Side-chain substitutions in a nanobody against a DRTGG domain-containing protein

The surface that the nanobody covered on its target, a DRTGG domain-containing protein, combined a short strand, parts of two helices and the adjoining loops. It was rich in acidic residues, with a small hydrophobic patch formed by a methionine and a leucine. Every structure and every effect on binding described here was computed by prediction, and none was measured.

The target sequence was: MKIEEIAGILNAEILTDFSNEDTDIVYGFASDLMSDVLAYANNESLLVTGLNNMQVIRTAEMMDMSTVLFVRGKRPGKDLLDLASENSVTVLATNYTMFKTCGLLVLNGMKGIESNE

The starting nanobody sequence was: EVQLVESGGGLVQPGRSLTLSCAASGFTVSDYKMTWYRQAPGKQRELVAFIARRRTGYADSVKGRFTISRDNAKNSIYLQMNSLRPEDTALYYCAAQEFFTLDNLIQKTYWGQGTQVTVSS

Computed backbone of the complex, before any changes:
């Protein structure tokens, strides 16, 4: 999925004023626990989280993930968005809850991560 | 020691092109997030383009007109600027930023001195 496609599906706002040229996001990974993201996600994953914390951006950058989506109307503050821009991480926010967000993404073809490594 | 040296700036007419270069020493450009920033007089510094690992990206204001590239053999990055407009007039900076690691949550950033681009008739 492209970023604009994800935003449309989730009625989400794109909160960053730059764009990565990487085209398609294949996987979604939803967690509020960043140690699970480090252990199980990959760089092709959309990070879906309700955790409104700078740690999210650091984790995404370490995993080379291009995009973070905040759920439940958790709009990140300026410091988080500045860090995201400094680290080339695109940020979206939706008012949908975690479960509805994940459901809509899967119904529209986003894949989950299989724990088979 | 780490150094970044920008070049290629100048005075050009609207609609023309320029290529900026940033030569790095003291580190390998592919190990860092490399970014072009610009700052016009009286304005805040803004991101123009980045290359990080294998990802590239652009500010919305330059997308489709500017292209960032990296030459690992020359340890340099470039900014190809096409269809230049008066609002592109600024001092253009090259910056190199460390990636986060599990042991390092503070990113050190290195800056060049900048190269002036002026777009006017």
């Amino acid at each position: 999925m492209k970023i604009e496609e994800i935003a449309g599906i989730l009625n989400a706002e794109i909160l960053t004023d730059f764009s990565n040229e990487d085209t398609d996001i294949v996987y979604g990974f939803a967690s509020d626990l960043m140690s699970d993201v480090l252990a199980y996600a990959n760089n092709e994953s959309l990070l879906v989280t309700g955790l409104n914390n700078m740690q999210v951006i650091r984790t995404a950058e370490m995993m080379d993930m291009s995009t973070v989506l905040f759920v439940r109307g958790k709009r990140p503050g300026k410091d988080l968005l500045d860090l995201a821009s400094e680290n080339s991480v695109t940020v979206l926010a939706t008012n949908y809850t975690m479960f509805k967000t994940c459901g809509l993404l899967v119904l529209n073809g986003m894949k989950g991560i299989e724990s088979n490594e | 020691e780490v150094q970044l040296v920008e070049s290629g700036g100048g005075l050009v007419q609207p609609g023309r092109s320029l290529t900026l270069s940033c030569a790095a020493s003291g580190f390998t450009v592919s190990d860092y997030k490399m970014t072009w920033y610009r700052q016009a007089p009286g304005k805040q510094r803004e991101l123009v383009a980045f290359i990080a690992r294998r990802r590239t990206g652009y500010a919305d204001s330059v997308k489709g007109r500017f292209t960032i590239s990296r030459d690992n053999a020359k340890n340099s990055i470039y900014l190809q600027m096409n269809s230049l407009r008066p609002e592109d007039t600024a001092l253009y900076y090259c910056a190199a930023q460390e990636f986060f690691t599990l042991d390092n949550l503070i990113q050190k950033t290195y800056w060049g001195q900048g190269t002036q681009v002026t777009v006017s008739s």

In the starting model, the binder's CDR2 ran along target residues F18 to E21 and extended two arginines toward target E61 and D64. CDR3 covered the helical surface around target R58, E61, M62 and L83, while K33 of CDR1 met target S85 to S88. Each candidate was made from the best design so far and compared with it.

The first candidate, F100W in CDR3, was predicted to weaken binding greatly. Binder F100 had rested against target R58, E61, M62, L83 and N87, with its backbone hydrogen-bonded to E61. With tryptophan, the nanobody could not be placed reliably on the target. The larger ring may not have fitted the space between the two helices.

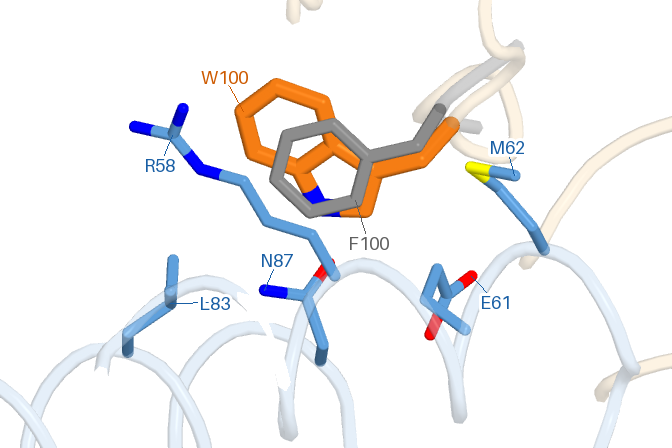
F100W is shown with target R58, E61, M62, L83 and N87, with the old side chain in gray, the new one in orange and target residues in blue. In every panel, a dashed line is a polar contact in that particular model; the text counts only contacts that most of the models share.

R55H, in CDR2, gave a much lower predicted affinity. The arginine had formed a salt bridge with target D64, lain against S66, and hydrogen-bonded to N20 and the backbone of S88. No dependable complex emerged with histidine, which is shorter and mostly uncharged and probably could not span these partners.

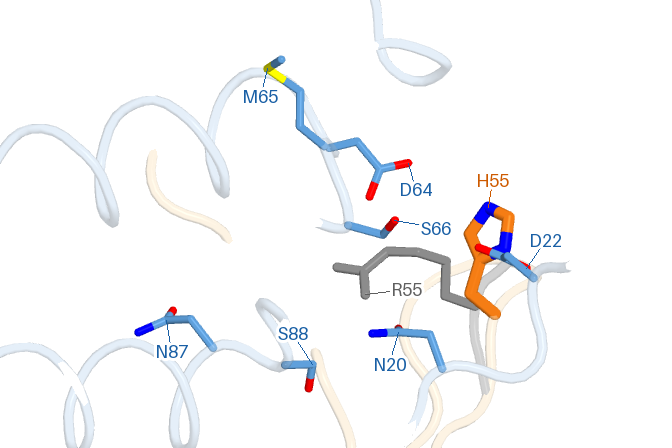
R55H is laid onto the earlier design's pose, near target N20, D64, S66 and S88.

Glutamine at the same position, R55Q, was also predicted to weaken binding sharply, and the binding mode was again uncertain. Glutamine can donate hydrogen bonds, but it cannot form a salt bridge with target D64. Together, the two substitutions suggested that polarity alone did not replace arginine's charge and reach.

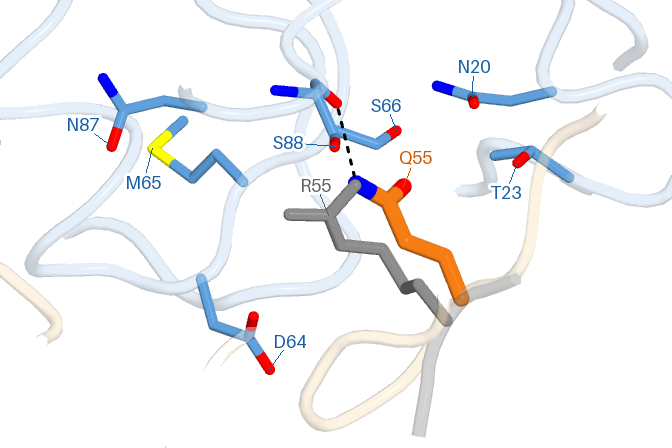
R55Q is shown among target residues including N20, D64, S66 and S88.

With R53Y, predicted affinity fell steeply. This second CDR2 arginine had made a salt bridge to target E61, a hydrogen bond to that residue's backbone and a contact with D64. The tyrosine variant had no trustworthy placement, plausibly because a neutral ring was a poor partner for two carboxylates.

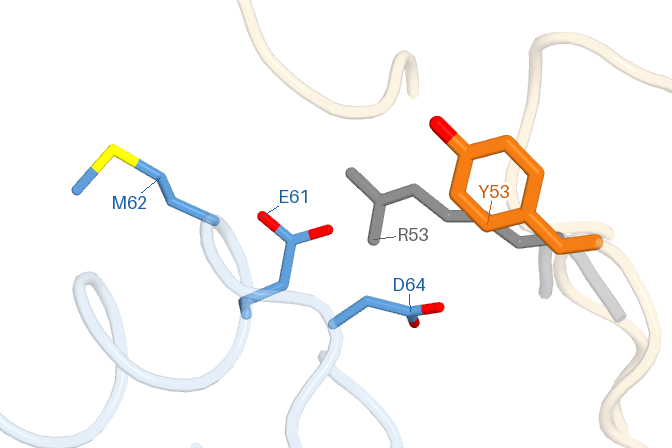
R53Y is laid onto the earlier design's pose, beside target E61, M62 and D64.

The CDR1 substitution K33Y was predicted to weaken binding by a wide margin. Binder K33 had touched target E86 and N87 and donated hydrogen bonds to S88 and the backbone of S85 and E86, at the end of a helix. The variant's position could not be established, but tyrosine may have been too bulky for this site.

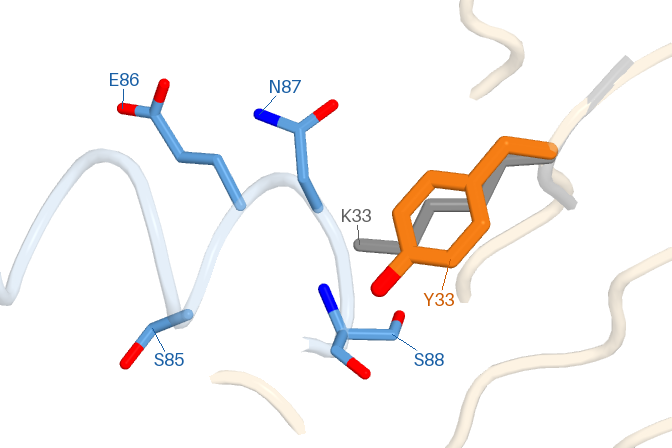
K33Y is laid onto the earlier design's pose, next to target S85, E86, N87 and S88.

T101S, in CDR3, lowered predicted affinity greatly. The threonine had only grazed target M62, yet removing its methyl group left no reliable model of the complex. The contacts did not explain this, although a branched residue might have helped to shape the loop beside binder F100.

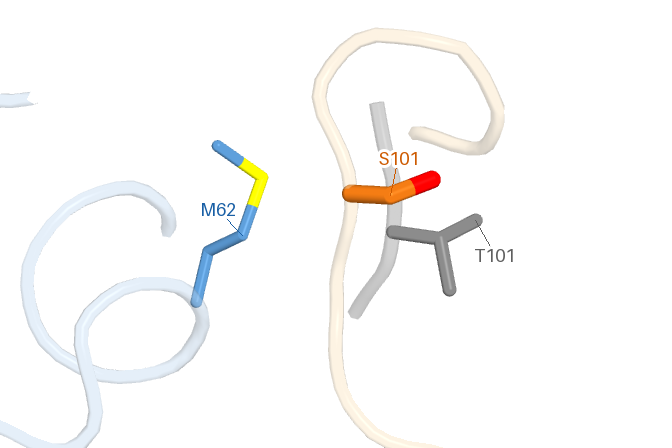
T101S is shown with target M62.

For F99W, predicted affinity was lower, though the loss was smaller than in the preceding candidates. Binder F99 had leaned against target E61, and the tryptophan variant could not be positioned with certainty. The extra bulk was a possible cause, and the starting nanobody remained the best design so far.

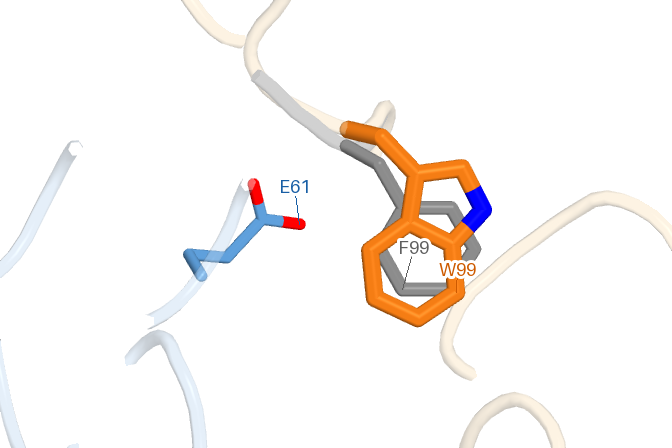
F99W is shown with target E61.

Q97K, near the start of CDR3, was predicted to strengthen binding. Glutamine had made only marginal contact with target E86 and N87, whereas lysine settled against E86. A long, positive side chain probably suited this acidic neighbour, although no salt bridge was seen. Q97K was carried forward.

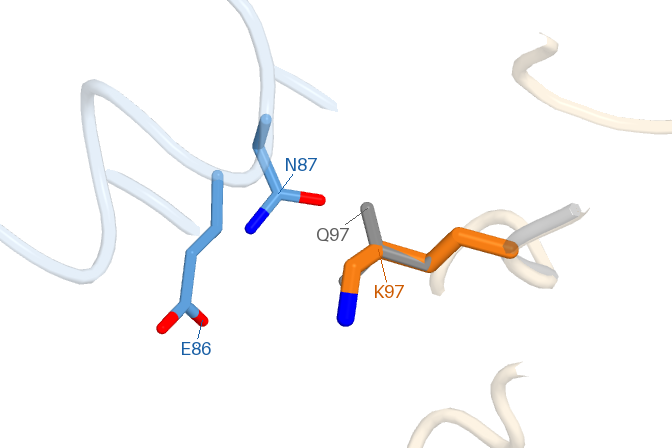
Q97K is shown with target E86 and N87.

On this new background, T101Y gave a far lower predicted affinity. Tyrosine, like threonine, scarcely reached target M62, but elsewhere binder F50 lost its contact with target N20, and binder Y58 lost its backbone hydrogen bond to target S19. Since both a smaller and a larger residue had fared badly, T101 may have supported the geometry of the interface indirectly.

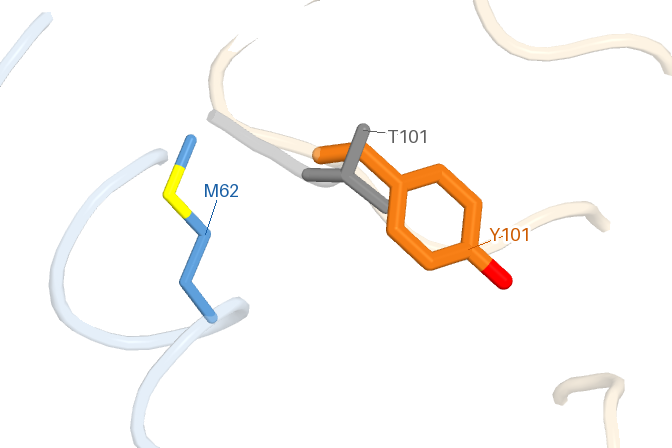
T101Y is shown with target M62.

N104S left predicted affinity essentially unchanged. Neither asparagine nor serine at this CDR3 position made a consistent contact with the target, which fitted the neutral result. The substitution was not kept.

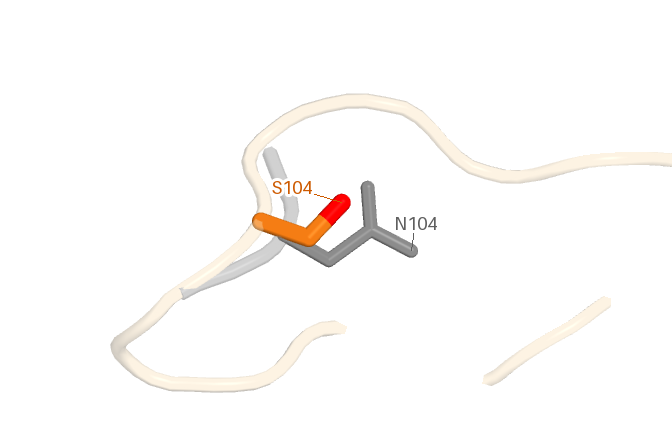
N104S is shown with no target residue close enough to be drawn.

In CDR2, T56H raised predicted affinity. The backbone hydrogen bond to target E21 persisted, while threonine's additional hydrogen bond to E21 gave way to packing by histidine. Binder K63, in the framework, also gained a salt bridge with E21, and binder R55 gained packing against target N20. The benefit may therefore have come from a closer fit along this whole stretch. T56H joined Q97K in the best design so far.

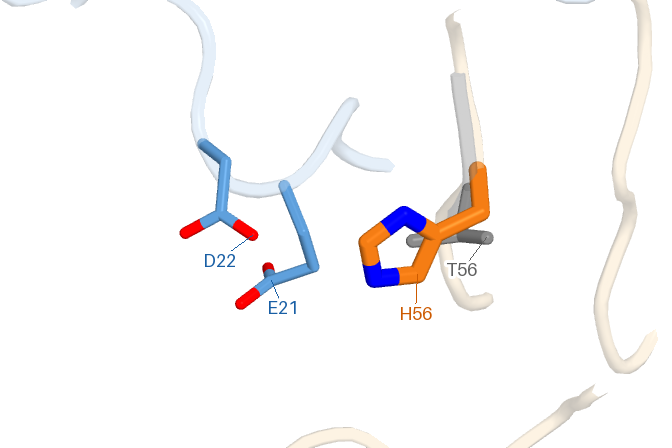
T56H is shown with target E21 and D22.

At the next position, G57K was predicted to weaken binding severely. The glycine had lightly brushed target S19, N20 and E21, and it lay between two binder residues whose backbones bonded to the target's. The lysine variant yielded no credible arrangement, suggesting either too little room for a side chain or a backbone shape that favored glycine.

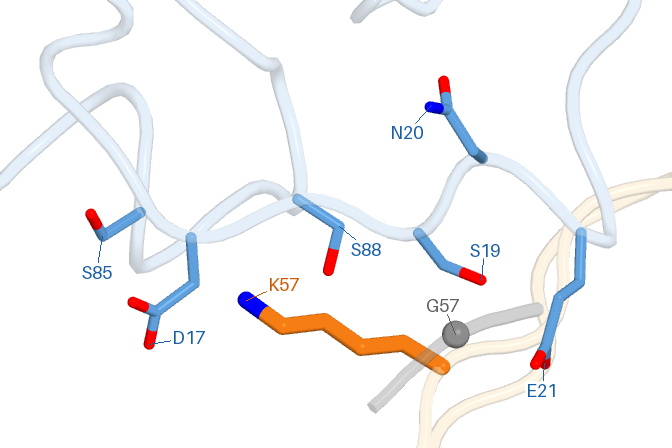
G57K is shown among target residues including D17, S19, N20 and E21.

The CDR3 candidate L105Y made no appreciable difference to predicted binding. Tyrosine lay against target R58, as leucine had. Binder R55 gained packing against target D64, while binder R53 lost its hydrogen bond to the backbone of target E61, and these changes may have offset each other. Leucine was retained.

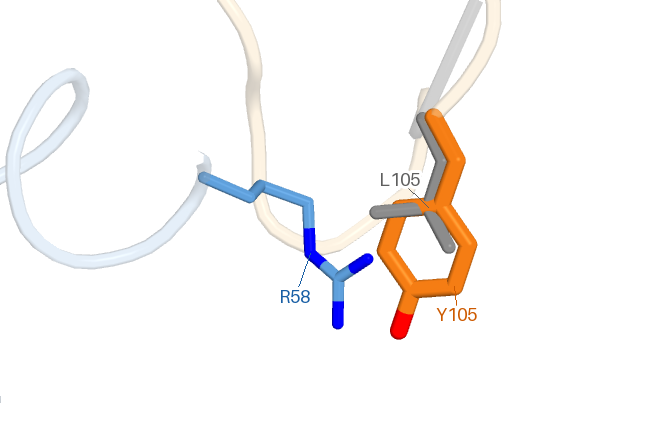
L105Y is shown with target R58.

Predicted affinity was much lower with F100M. Methionine preserved the contacts with target R58, E61 and L83 and the backbone hydrogen bond, but it lost the contact with M62. Binder L105 also came away from target R58. A flexible hydrophobic chain apparently filled this patch less well than a flat phenyl ring.

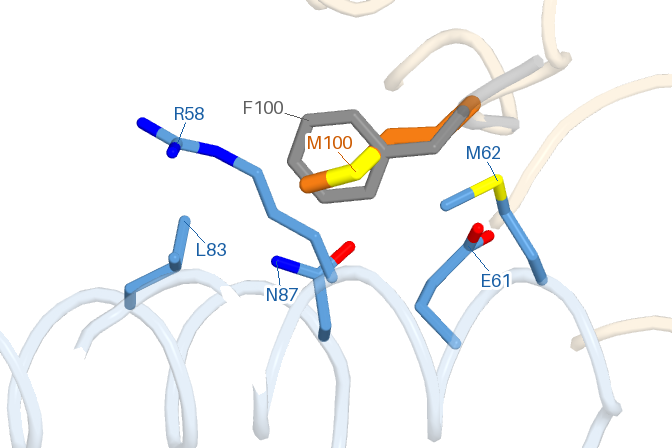
F100M is shown with target R58, E61, M62, L83 and N87.

K33H was predicted to strengthen binding. In the best design so far, binder K33 no longer made its original hydrogen bonds and merely rested against target N87. Histidine contacted both N87 and S88 and hydrogen-bonded to S88, while binder R55 gained packing against target D64 and a hydrogen bond to the backbone of target N87. Set beside K33Y, tested on an earlier background, this suggested room for a compact polar ring but not a longer one. K33H was carried forward.

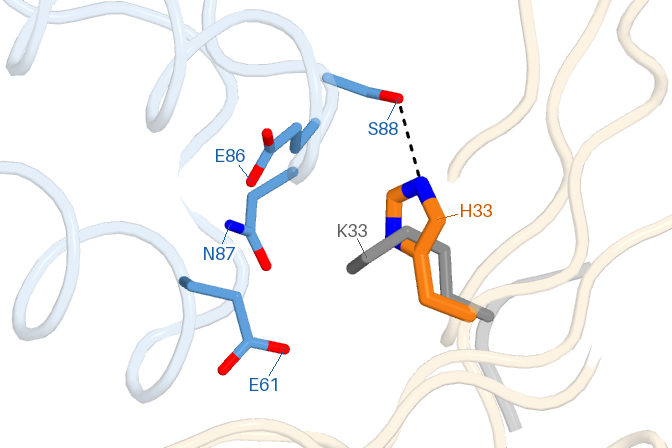
K33H is shown with target E61, E86, N87 and S88.

F100E brought a large drop in predicted affinity. Glutamate formed a salt bridge with target R58, but it lost the contact with L83 and placed a negative charge close to E61. Binder K97 exchanged its packing against target E86 for a hydrogen bond to N87, and binder L105 and Q107 lost their contacts with target R58 and N87, respectively. One new ion pair probably could not repay the repulsion and lost packing.

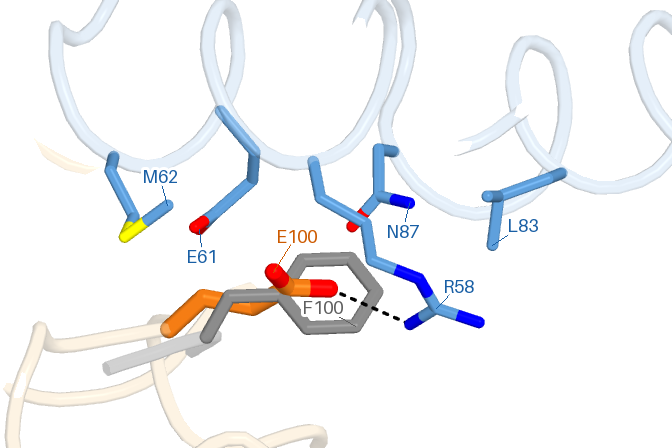
F100E is shown with target R58, E61, M62, L83 and N87.

G57A, which added a single methyl group, was predicted to weaken binding greatly. Alanine reached target F18, but binder H56 lost its backbone hydrogen bond to target E21. Packing of binder F50 against target N20 and of binder H33 against target S88 also disappeared. As with lysine, a side chain here seemed to disturb the close approach of the two backbones.

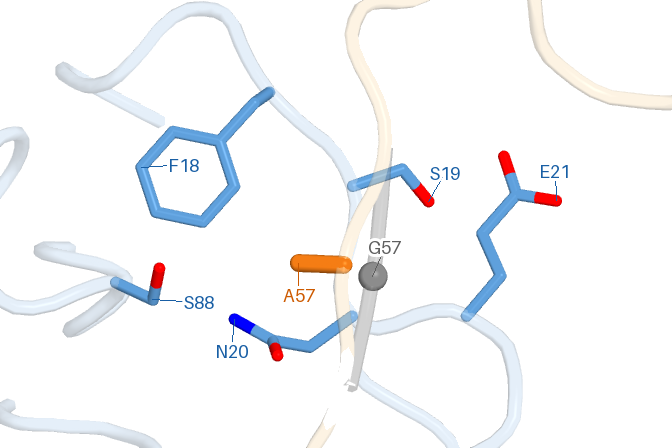
G57A is shown with target F18, S19, N20, E21 and S88.

The reversion H56T lowered predicted affinity. Threonine recovered its hydrogen bond to target E21, and binder F50 gained contact with target F18. However, binder K63 lost its salt bridge to E21, and binder R55 lost its packing against target D64. That salt bridge had now appeared with histidine and vanished without it, supporting the inference that H56 acted partly through other residues. Histidine stayed.

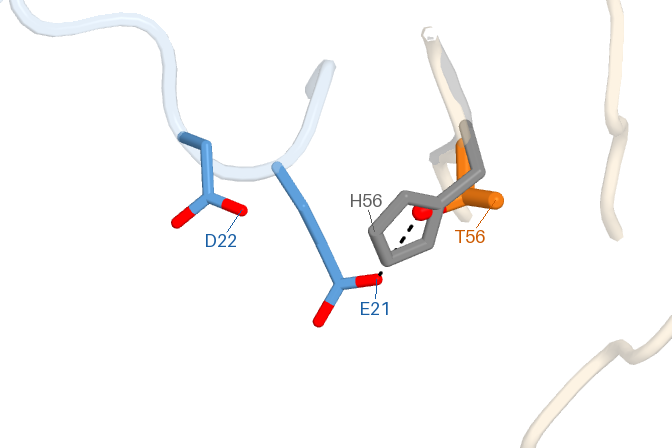
H56T is shown with target E21 and D22.

The best design overall was K33H+T56H+Q97K. Its predicted affinity was much higher than that of the starting nanobody, and its interface was modelled with confidence.

Its sequence was: EVQLVESGGGLVQPGRSLTLSCAASGFTVSDYHMTWYRQAPGKQRELVAFIARRRHGYADSVKGRFTISRDNAKNSIYLQMNSLRPEDTALYYCAAKEFFTLDNLIQKTYWGQGTQVTVSS

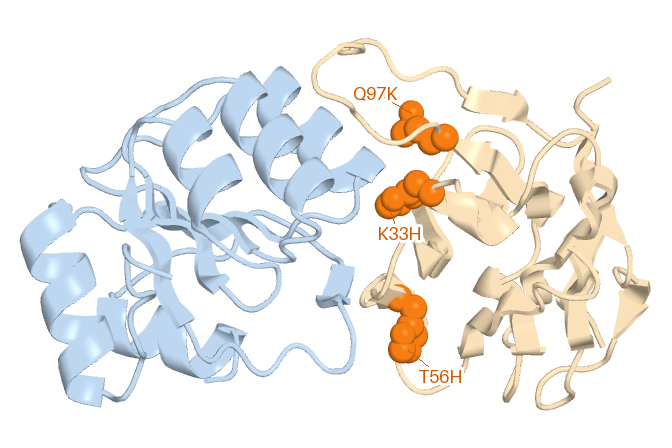
The whole final complex is shown with the target in pale blue, the binder in pale orange and the side chains of K33H+T56H+Q97K as orange spheres.

The predictions favored a binder that met this target's acidic residues with long, positive side chains: R53 at target E61, R54 and R55 at target D64, K63 at target E21 and K97 beside target E86. Of these, R54 and K63 were never varied. Phenylalanine was preferred at binder position 100, over the patch containing target M62 and L83, with F99 and T101 on either side. Histidine was favored at binder position 33, against target N87 and S88, and at position 56, against target E21. Glycine at binder position 57 appeared to let the flanking backbone bond to target S19 and E21.

The predictions disfavored removing arginine from binder position 53 or 55, placing larger rings at 33, 99 or 100, putting a flexible or acidic chain at 100, replacing T101, and adding a side chain at 57. Binder positions 104 and 105 each tolerated the one substitution tried, without a predicted gain.